Nanobody variants against Clostridium FliT

The target is the flagellar protein FliT from Clostridium: MNELLKEYKDTSLSMVEKVKREEDISSFLKKRDSIINEINSLDIDKQIICDEIKALNIIEIEDELEKLIKNNMLNVKKEIKKIKQSREAYKRYADFNGNALIFSTKR

The starting binder is a nanobody (VHH) of 117 residues: QWQLVESGGGLVQAGGSLRLSCTASGFDLSPFIMGWYRQTAGNEREWVAFINRLGNTDYADSVKGRFTISRDNAKNTVYLQMNSLKPEDTAVYYCAASYLPGFPPSWGQGTPVTVSS

The predicted pose of the binder on its target:
């Protein structure tokens, strides 16, 4: 379990860097979902999982990631306003980021 | 140890309003992503809304403009304000809490809502 959460953390740190460069993170999101599914299959006490998440500082990384994604979505909306021609490409990016931050409906 | 307790459900006429509350007991809800789900008999739970620890919200398309999720961390409580209720909003409403997106939430016991025509 601890090695799976470390992989989740490393994946999330990679996502932070990708979002800073305005790059696609969809494969990283799928990897995080796979890791969560593996952890759930181990049937570990939820309190132990939560304590390890806190110990690894994963919540702080998630906060930074969400802030960066939100800022990127605002920038995409501004650019669509200015440039009238790229609207559909930015829609795809905005839809993807919205789904990444909610309780999973992707199953 | 950790409990989520929903309240505020009941019977209401179509077009009416209800405010659901979800109070956390045994833990501080402030670091959690909070959500509302609903379930009708014989169906899977349907996501309704969430609010994260930064106050950002999102809603299912079926409830946008009618429902508002909010949180009051000082009262350890999350709310769902439901306006312009329709008969299809009839369900048992569940509060949910999770640290991370996609992580299985802790659930409340549910509060039934019935919207009559």
């Amino acid at each position: 379990m601890n090695e799976l959460l470390k992989e989740y953390k490393d994946t999330s740190l990679s996502m932070v860097e990708k979002v800073k460069r305005e790059e696609d993170i969809s494969s990283f999101l799928k990897k995080r979902d796979s890791i969560i599914n593996e952890i759930n299959s181990l049937d570990i006490d939820k309190q132990i999982i939560c304590d390890e998440i806190k110990a690894l500082n994963i919540i702080e990384i998630e906060d930074e990631l969400e802030k960066l994604i939100k800022n990127n979505m605002l920038n995409v909306k501004k650019e669509i306003k200015k440039i009238k021609q790229s609207r559909e490409a930015y829609k795809r990016y905005a839809d993807f980021n919205g789904n990444a931050l909610i309780f999973s409906t992707k199953r | 140890q950790w409990q989520l307790v929903e309240s505020g459900g009941g019977l209401v006429q179509a077009g009416g309003s209800l405010r659901l509350s979800c109070t956390a007991s045994g833990f501080d809800l402030s670091p959690f992503i909070m959500g509302w789900y609903r379930q009708t008999a014989g169906n899977e739970r349907e996501w309704v809304a969430f609010i994260n620890r930064l106050g950002n919200t999102d809603y299912a398309d079926s409830v946008k403009g009618r429902f508002t999720i909010s949180r009051d961390n000082a009262k350890n409580t999350v709310y769902l304000q439901m306006n312009s209720l329709k008969p299809e909003d009839t369900a048992v409403y569940y509060c949910a809490a999770s640290y991370l997106p996609g992580f299985p939430p802790s659930w409340g016991q549910g509060t039934p809502v019935t919207v009559s025509s």

The site on FliT is mostly helical. It includes hydrophobic residues such as Tyr8, Ile36, Ile49, Cys50, Ile53 and Ile59, the polar Asn40, the acidic Glu62, Asp63 and Glu66, and several lysines. Residues are numbered sequentially along each chain, with no antibody numbering scheme. All structures and binding effects described here come from computation, and none is measured. Each candidate is made from the working design, meaning the best so far, and compared with it. At the outset, the model cannot place the nanobody on the target with confidence.

The first candidate carries F103L in the binder's CDR3, and the predicted effect is neutral. Leucine keeps the position hydrophobic while removing the aromatic ring. Neither version has a reliable pose, so there are no contacts to compare, and the start remains the working design.

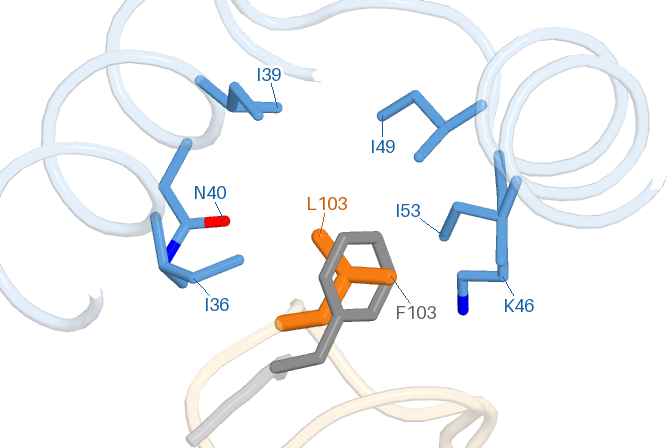
F103L is shown with the old side chain in gray, the new one in orange and target residues, including Ile36, Ile39 and Ile49, in blue. In every panel, a dashed line is a polar contact in that particular model; the text counts only contacts that most of the models share.

Pairing I33L in CDR1 with P101F in CDR3 is computed to be unfavorable. One mutation moves a side-chain branch, and the other trades a backbone-constraining proline for a large aromatic residue. The pose stays uncertain, so contacts cannot explain the decline, and neither mutation is kept.

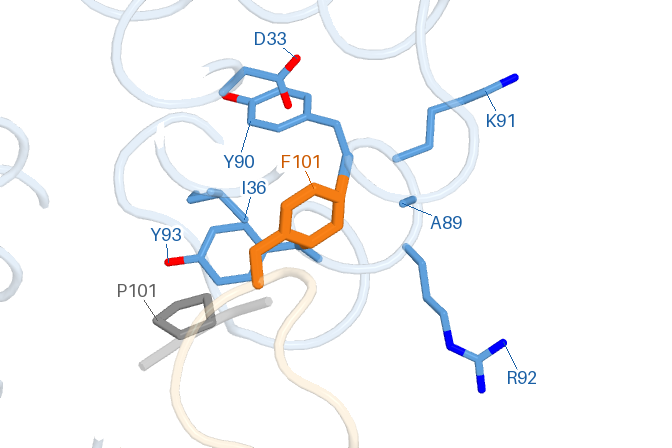
P101F is shown with target Asp33, Ile36 and the stretch from Ala89 to Tyr93.

With D58E in CDR2 and P105A in CDR3, the nanobody is less likely to bind, by the model. The acidic side chain grows longer and the loop loses a proline. There is no dependable complex to interpret, and the pair is dropped.

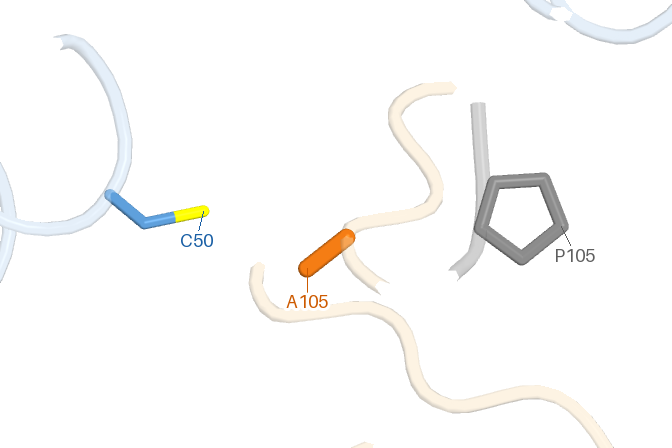
P105A appears beside target Cys50, with the old binder laid onto the new pose.

The predicted effect of L100N, in CDR3, is negative. A polar amide replaces a hydrophobic side chain of similar size. Hydrophobic character may matter here, although no trustworthy pose shows what either residue touches.

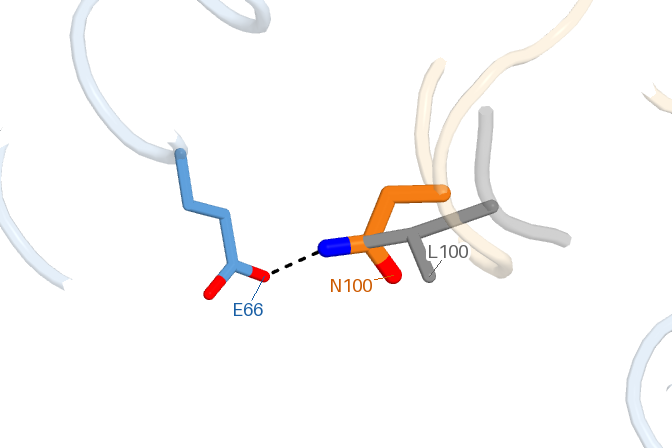
L100N appears with target Glu66, the old binder superimposed on the new pose.

At the same position, L100G is also computed to be unfavorable. Glycine removes the side chain and loosens the backbone. The placement is still unresolved, but the two replacements together suggest that the binder's Leu100 supplies useful nonpolar bulk, and it stays.

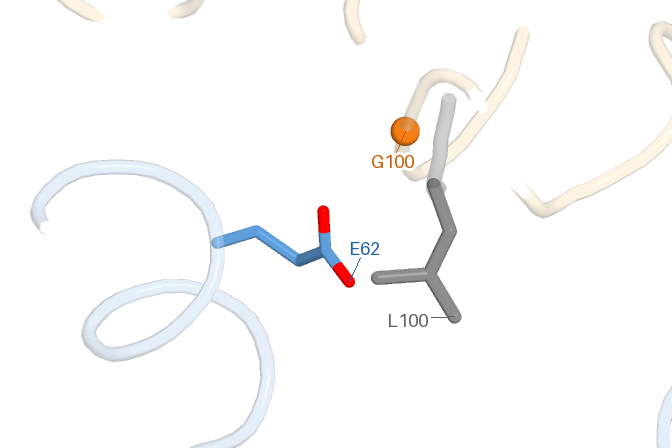
L100G is drawn with target Glu62, the old binder overlaid on the new pose.

The next candidate combines P31I in CDR1 with P104Q in CDR3, and the predicted effect is positive. The model now settles on a pose, in which binder Ile31 rests against target Lys54 and binder Gln104 makes a backbone hydrogen bond to target Asn40. Proline restricts the backbone and lacks an amide hydrogen, so replacing it may let the loops adopt a shape that fits. The separate contributions are unknown, and both mutations enter the working design.

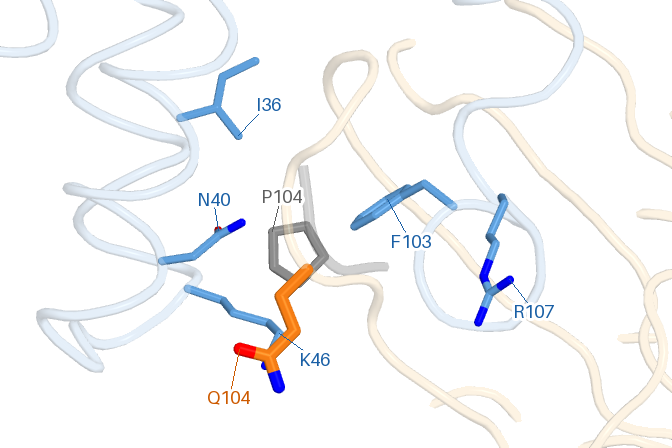
P104Q is shown among target residues that include Ile36, Asn40 and Lys46.

Tried on this background, F103L makes the nanobody more likely to bind, by the model. The binder's Phe103 lies against target Leu5, Tyr8, Ile36 and Ile39, whereas leucine touches Ile36 and Ile49. The pose shifts: binder Asn56 reaches target Lys70, and binder Tyr99 leaves target Ile49 to pack against and hydrogen-bond with Lys54, which loses its contact with binder Ile31. The smaller side chain may let the rest of the interface seat better. Leu103 is carried forward, and its earlier neutral result shows how much a mutation can depend on its background.

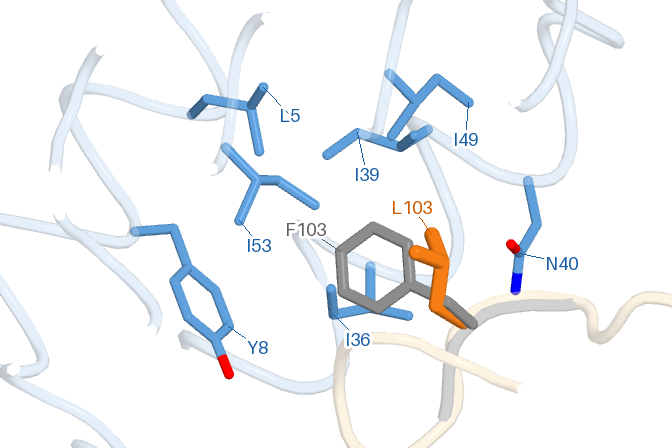
F103L is shown with target Leu5, Tyr8, Ile36, Ile39 and Ile49.

R53Y in CDR2, together with Q104K, is computed to be unfavorable. The binder's Arg53 lies against target Ile59 and Asp63 and forms a salt bridge with the latter, while tyrosine keeps only the Ile59 contact. Lys104 retains the backbone bond to target Asn40. As the pose moves, binder Leu54 and Asn56 lose their packing against target Lys67 and Lys70, respectively. The missing salt bridge is a plausible cause, though the pair does not isolate it, and both mutations are set aside.

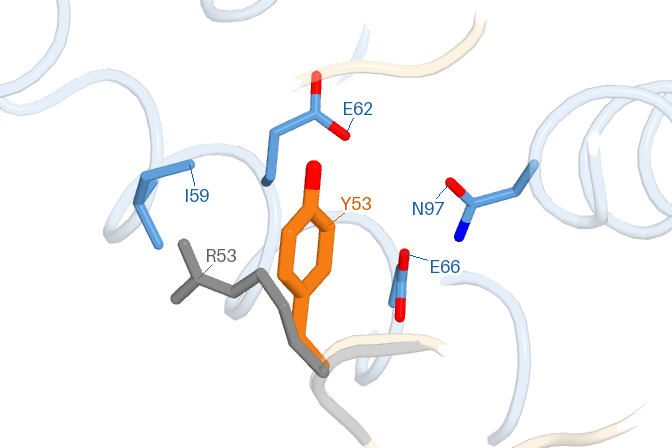
R53Y appears with target Ile59, Glu62, Glu66 and Asn97, the old binder laid onto the new pose.

On its own, R53F has a strongly negative predicted effect. Phenylalanine could offer a nonpolar surface to target Ile59, but it cannot pair with Asp63, and the model no longer finds a reliable pose. This supports a role for the arginine's charge, and Arg53 stays.

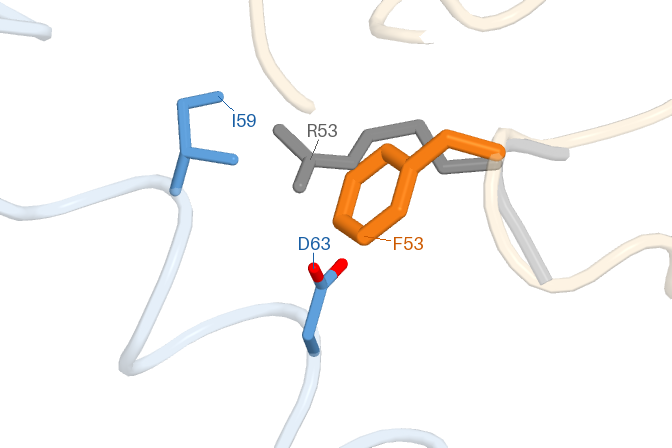
R53F is drawn with target Ile59 and Asp63, the variant laid onto the earlier design's pose.

A candidate with P101Y and G102D in CDR3 is less likely to bind, by the model. Binder Pro101 only grazes target Tyr8, Ile36 and Glu62, whereas tyrosine hydrogen-bonds to Glu66 and touches target Ile102. The new aspartate keeps glycine's backbone bond to target Asn40 but brings a negative charge close to target Asp33. The pose shifts, and binder Leu100 loses target Ile36 and Ile58. Repulsion and lost packing may outweigh the added contacts, and neither mutation is retained.

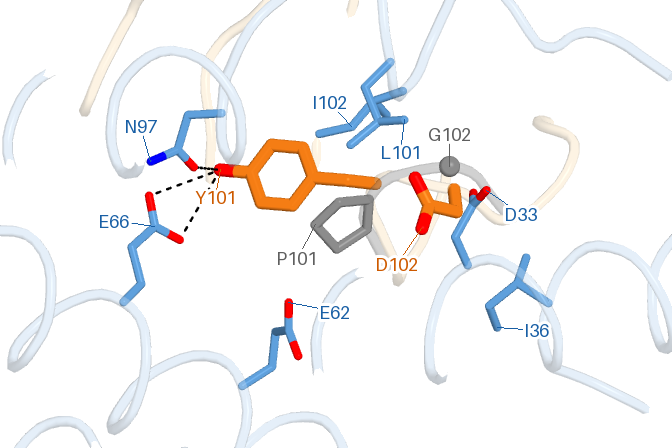
G102D and P101Y appear with target Asp33, Ile36, Glu66 and Ile102, the old binder overlaid on the new pose.

R53V is computed to be highly unfavorable. Valine is short and uncharged, with no means of replacing the salt bridge to target Asp63, and the binder's placement again becomes uncertain. Neither a small nor a large hydrophobic residue appears to substitute for arginine here.

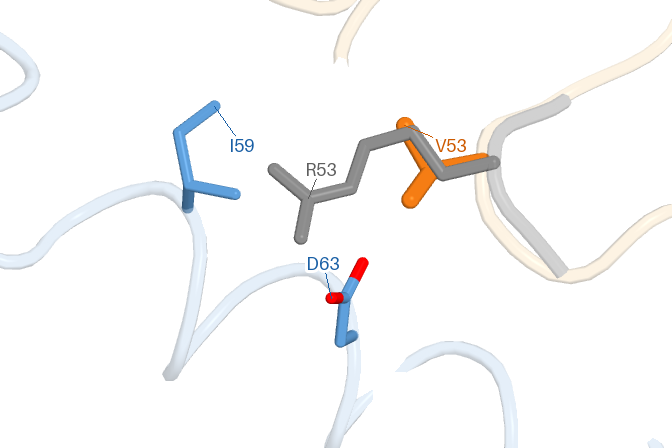
R53V is shown with target Ile59 and Asp63, the variant superimposed on the earlier design's pose.

For N52T in CDR2 with Y99F in CDR3, the predicted effect is positive. Threonine preserves asparagine's hydrogen bond to target Glu66 and adds packing against it. Phenylalanine gives up tyrosine's contacts with target Lys54 but stays on Cys50, Ile53 and Ile59, a nonpolar patch that suits a ring without a hydroxyl. Elsewhere, binder Trp2 gains contact with target Lys46 and a hydrogen bond to Gln47, while binder Leu103 leaves target Ile49. Either mutation could account for the gain, and both join the working design.

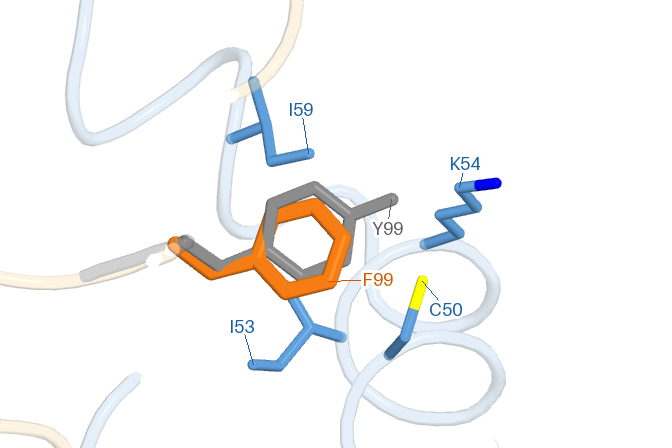
Y99F is shown with target Cys50, Ile53, Lys54 and Ile59.

Adding F99L and S106R in CDR3 is computed to be favorable. Leucine holds on to target Cys50 and Ile53 but not Ile59. Where serine only brushes target Lys46, arginine packs against it, presumably through its long aliphatic stem, since both residues are positive. Binder Arg53 and Pro101 gain packing against target Asp63 and Glu62, respectively, and binder Trp2 loses its packing with target Lys46 and Cys50. The benefit may come from these adjustments together, and both mutations are carried forward.

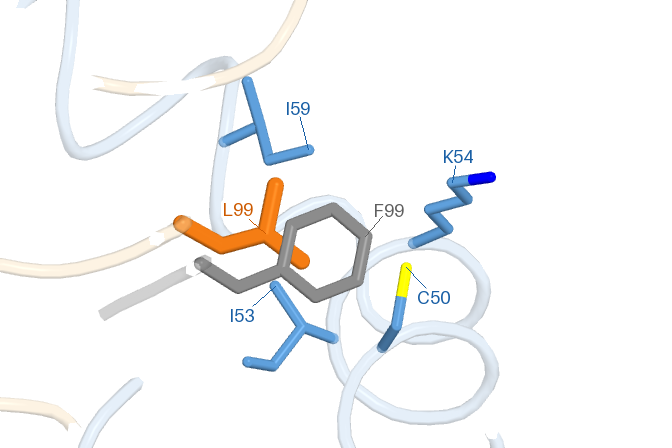
F99L is drawn beside target Cys50, Ile53, Lys54 and Ile59.

D58G with L103Y leaves the nanobody less likely to bind, by the model. Binder position 58 has no consistent target contact with either residue. Tyrosine at binder position 103 trades leucine's contact with target Ile36 for Ile39 and Ile49, the pose shifts, and binder Arg106 comes away from target Lys46. The larger ring may disturb how CDR3 sits, although an indirect effect of glycine is possible. The working design is unchanged.

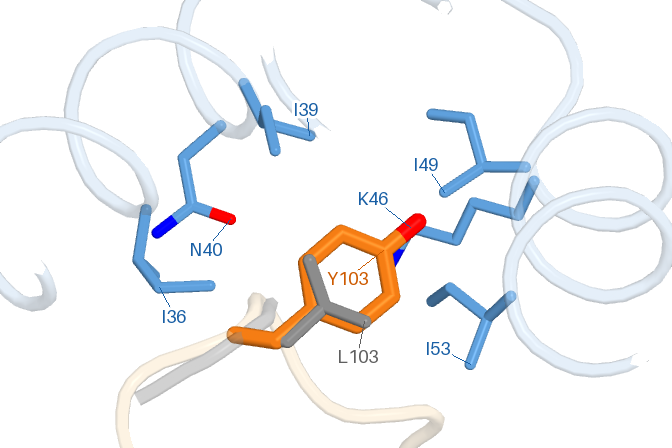
L103Y is shown with target Ile36, Ile39, Lys46 and Ile49.

The predicted effect of L100G with L103F is strongly negative. Binder Leu100 nestles among target Tyr8, Ile36, Ile53, Ile58 and Glu62, and glycine keeps none of those contacts. Phenylalanine at binder position 103 extends beyond target Ile36 to Leu5, Tyr8, Ile49 and Ile53, yet this does not rescue the candidate. The backbone bond from binder Gln104 to target Asn40 also disappears. Losing Leu100 probably contributes, in line with its earlier replacements, but the phenylalanine may share the blame. Both are dropped.

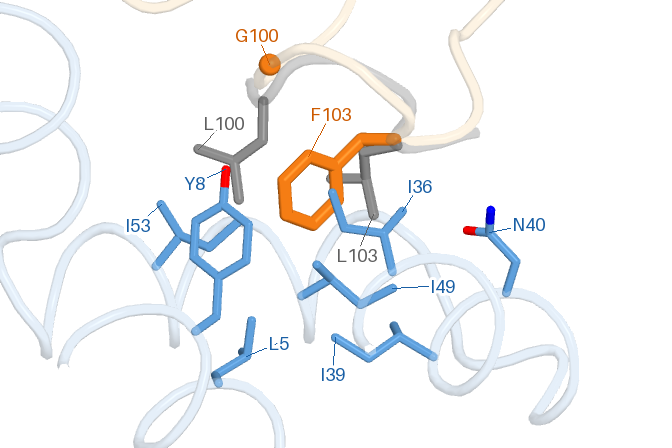
L103F and L100G appear with target Leu5, Tyr8, Ile36, Ile49 and Ile53.

Q104L and P105Q together are computed to be unfavorable. Leucine meets target Lys46, Ile49 and Cys50, but glutamine's backbone bond to Asn40 is gone. Binder Pro105 lightly touches target Lys46, while its replacement makes no lasting contact. In the shifted pose, binder Trp2 and Ile31 gain packing and Pro101 loses target Glu62. The added nonpolar contact seems not to repay the altered seating of the loop, and the pair is not kept.

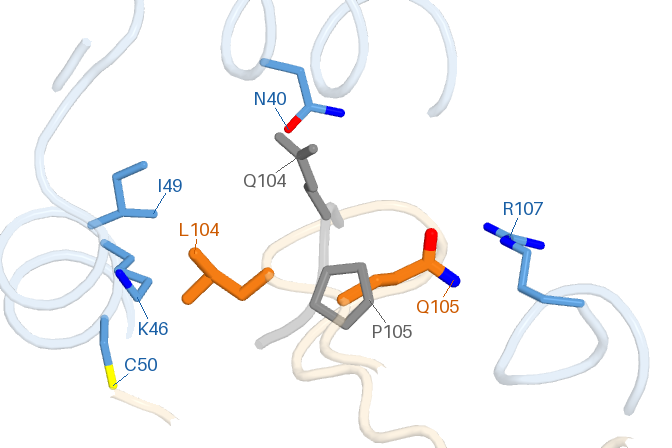
Q104L and P105Q are drawn with target Asn40, Lys46, Ile49, Cys50 and Arg107.

Combining P101Y with Q104L has a negative predicted effect. Tyrosine contacts target Asn97 in place of proline's contact with Glu62, and the pose moves. This time Leu104 keeps the backbone bond to target Asn40 and also packs against it, so loss of that bond cannot explain both Q104L results. A poor fit for tyrosine is possible but is not isolated, and neither mutation is adopted.

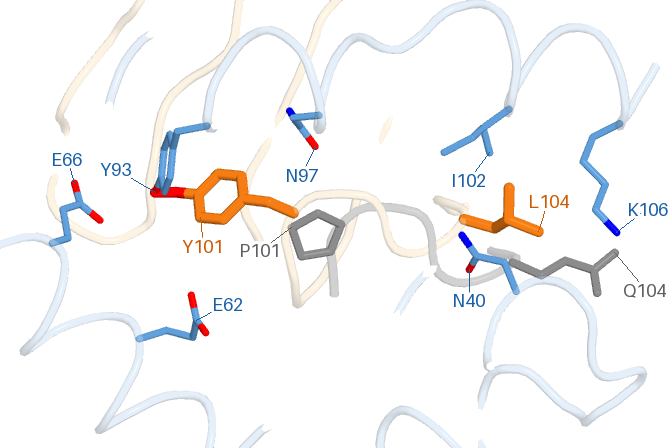
P101Y and Q104L are shown with target residues including Asn40, Glu62 and Asn97.

With R53E and N56E in CDR2, the nanobody is far less likely to bind, by the model. In the working design, Arg53 pairs with target Asp63, and Asn56 hydrogen-bonds to target Glu66 and Lys70. The candidate has no reliable pose. A likely reason is that it removes the salt bridge and presents negative charges to a surface already carrying Glu62, Asp63 and Glu66. Both mutations are discarded.

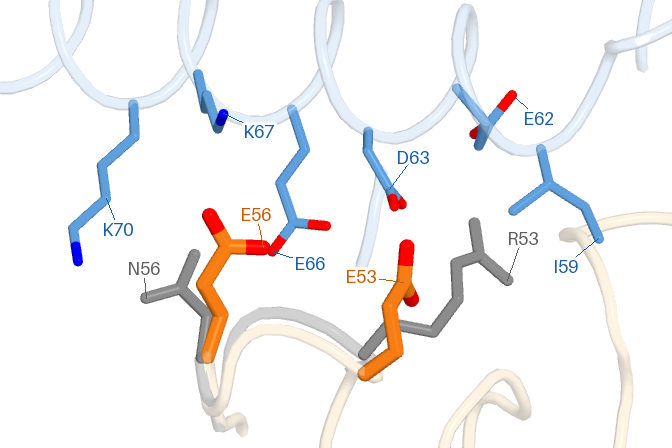
R53E and N56E appear with target Glu62, Asp63, Glu66 and Lys70, the variant laid onto the earlier design's pose.

The best design overall carries P31I, N52T, Y99L, F103L, P104Q and S106R. It has a confidently modelled interface and is predicted to be far more likely to bind than the start.

Its sequence is: QWQLVESGGGLVQAGGSLRLSCTASGFDLSIFIMGWYRQTAGNEREWVAFITRLGNTDYADSVKGRFTISRDNAKNTVYLQMNSLKPEDTAVYYCAASLLPGLQPRWGQGTPVTVSS

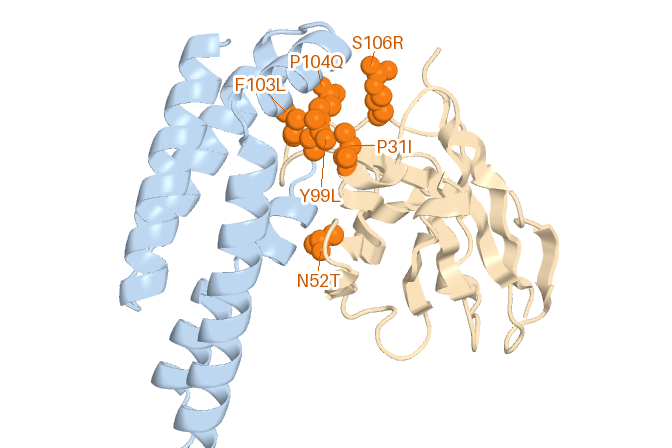
The whole final complex is shown with the target in pale blue, the binder in pale orange and the side chains that differ from the start as orange spheres.

The predictions favor a binder whose CDR3 covers the target's hydrophobic residues with medium-sized aliphatic side chains. Binder Leu100 lies among target Tyr8, Ile36, Ile53 and Ile58, binder Leu99 covers target Cys50 and Ile53, and binder Leu103 meets target Ile36. In the same loop, Gly102 and Gln104 make backbone hydrogen bonds to target Asn40, while Pro101 and Arg106 rest against target Glu62 and Lys46.

In CDR2, the predictions favor arginine at position 53 to pair with target Asp63, and neutral hydrogen-bonding residues, Thr52 and Asn56, facing target Glu66. Binder Leu54 adds packing along the target's Asp63, Glu66 and Lys67, and binder Phe50 meets the target's own Phe103. The binder's Ile31, Thr52, Leu99, Gln104 and Arg106 all arrive in paired mutations, so their individual value is less certain.

The clearest changes to avoid, by the model, are replacing the binder's Arg53 with an uncharged or acidic residue and giving up the hydrophobic side chain of Leu100. Mostly on the evidence of paired mutations, the predictions also disfavor aromatic rings at binder positions 101 and 103, leucine at 104, and acidic residues at 56 or 102, where they would face the target's own negative charges.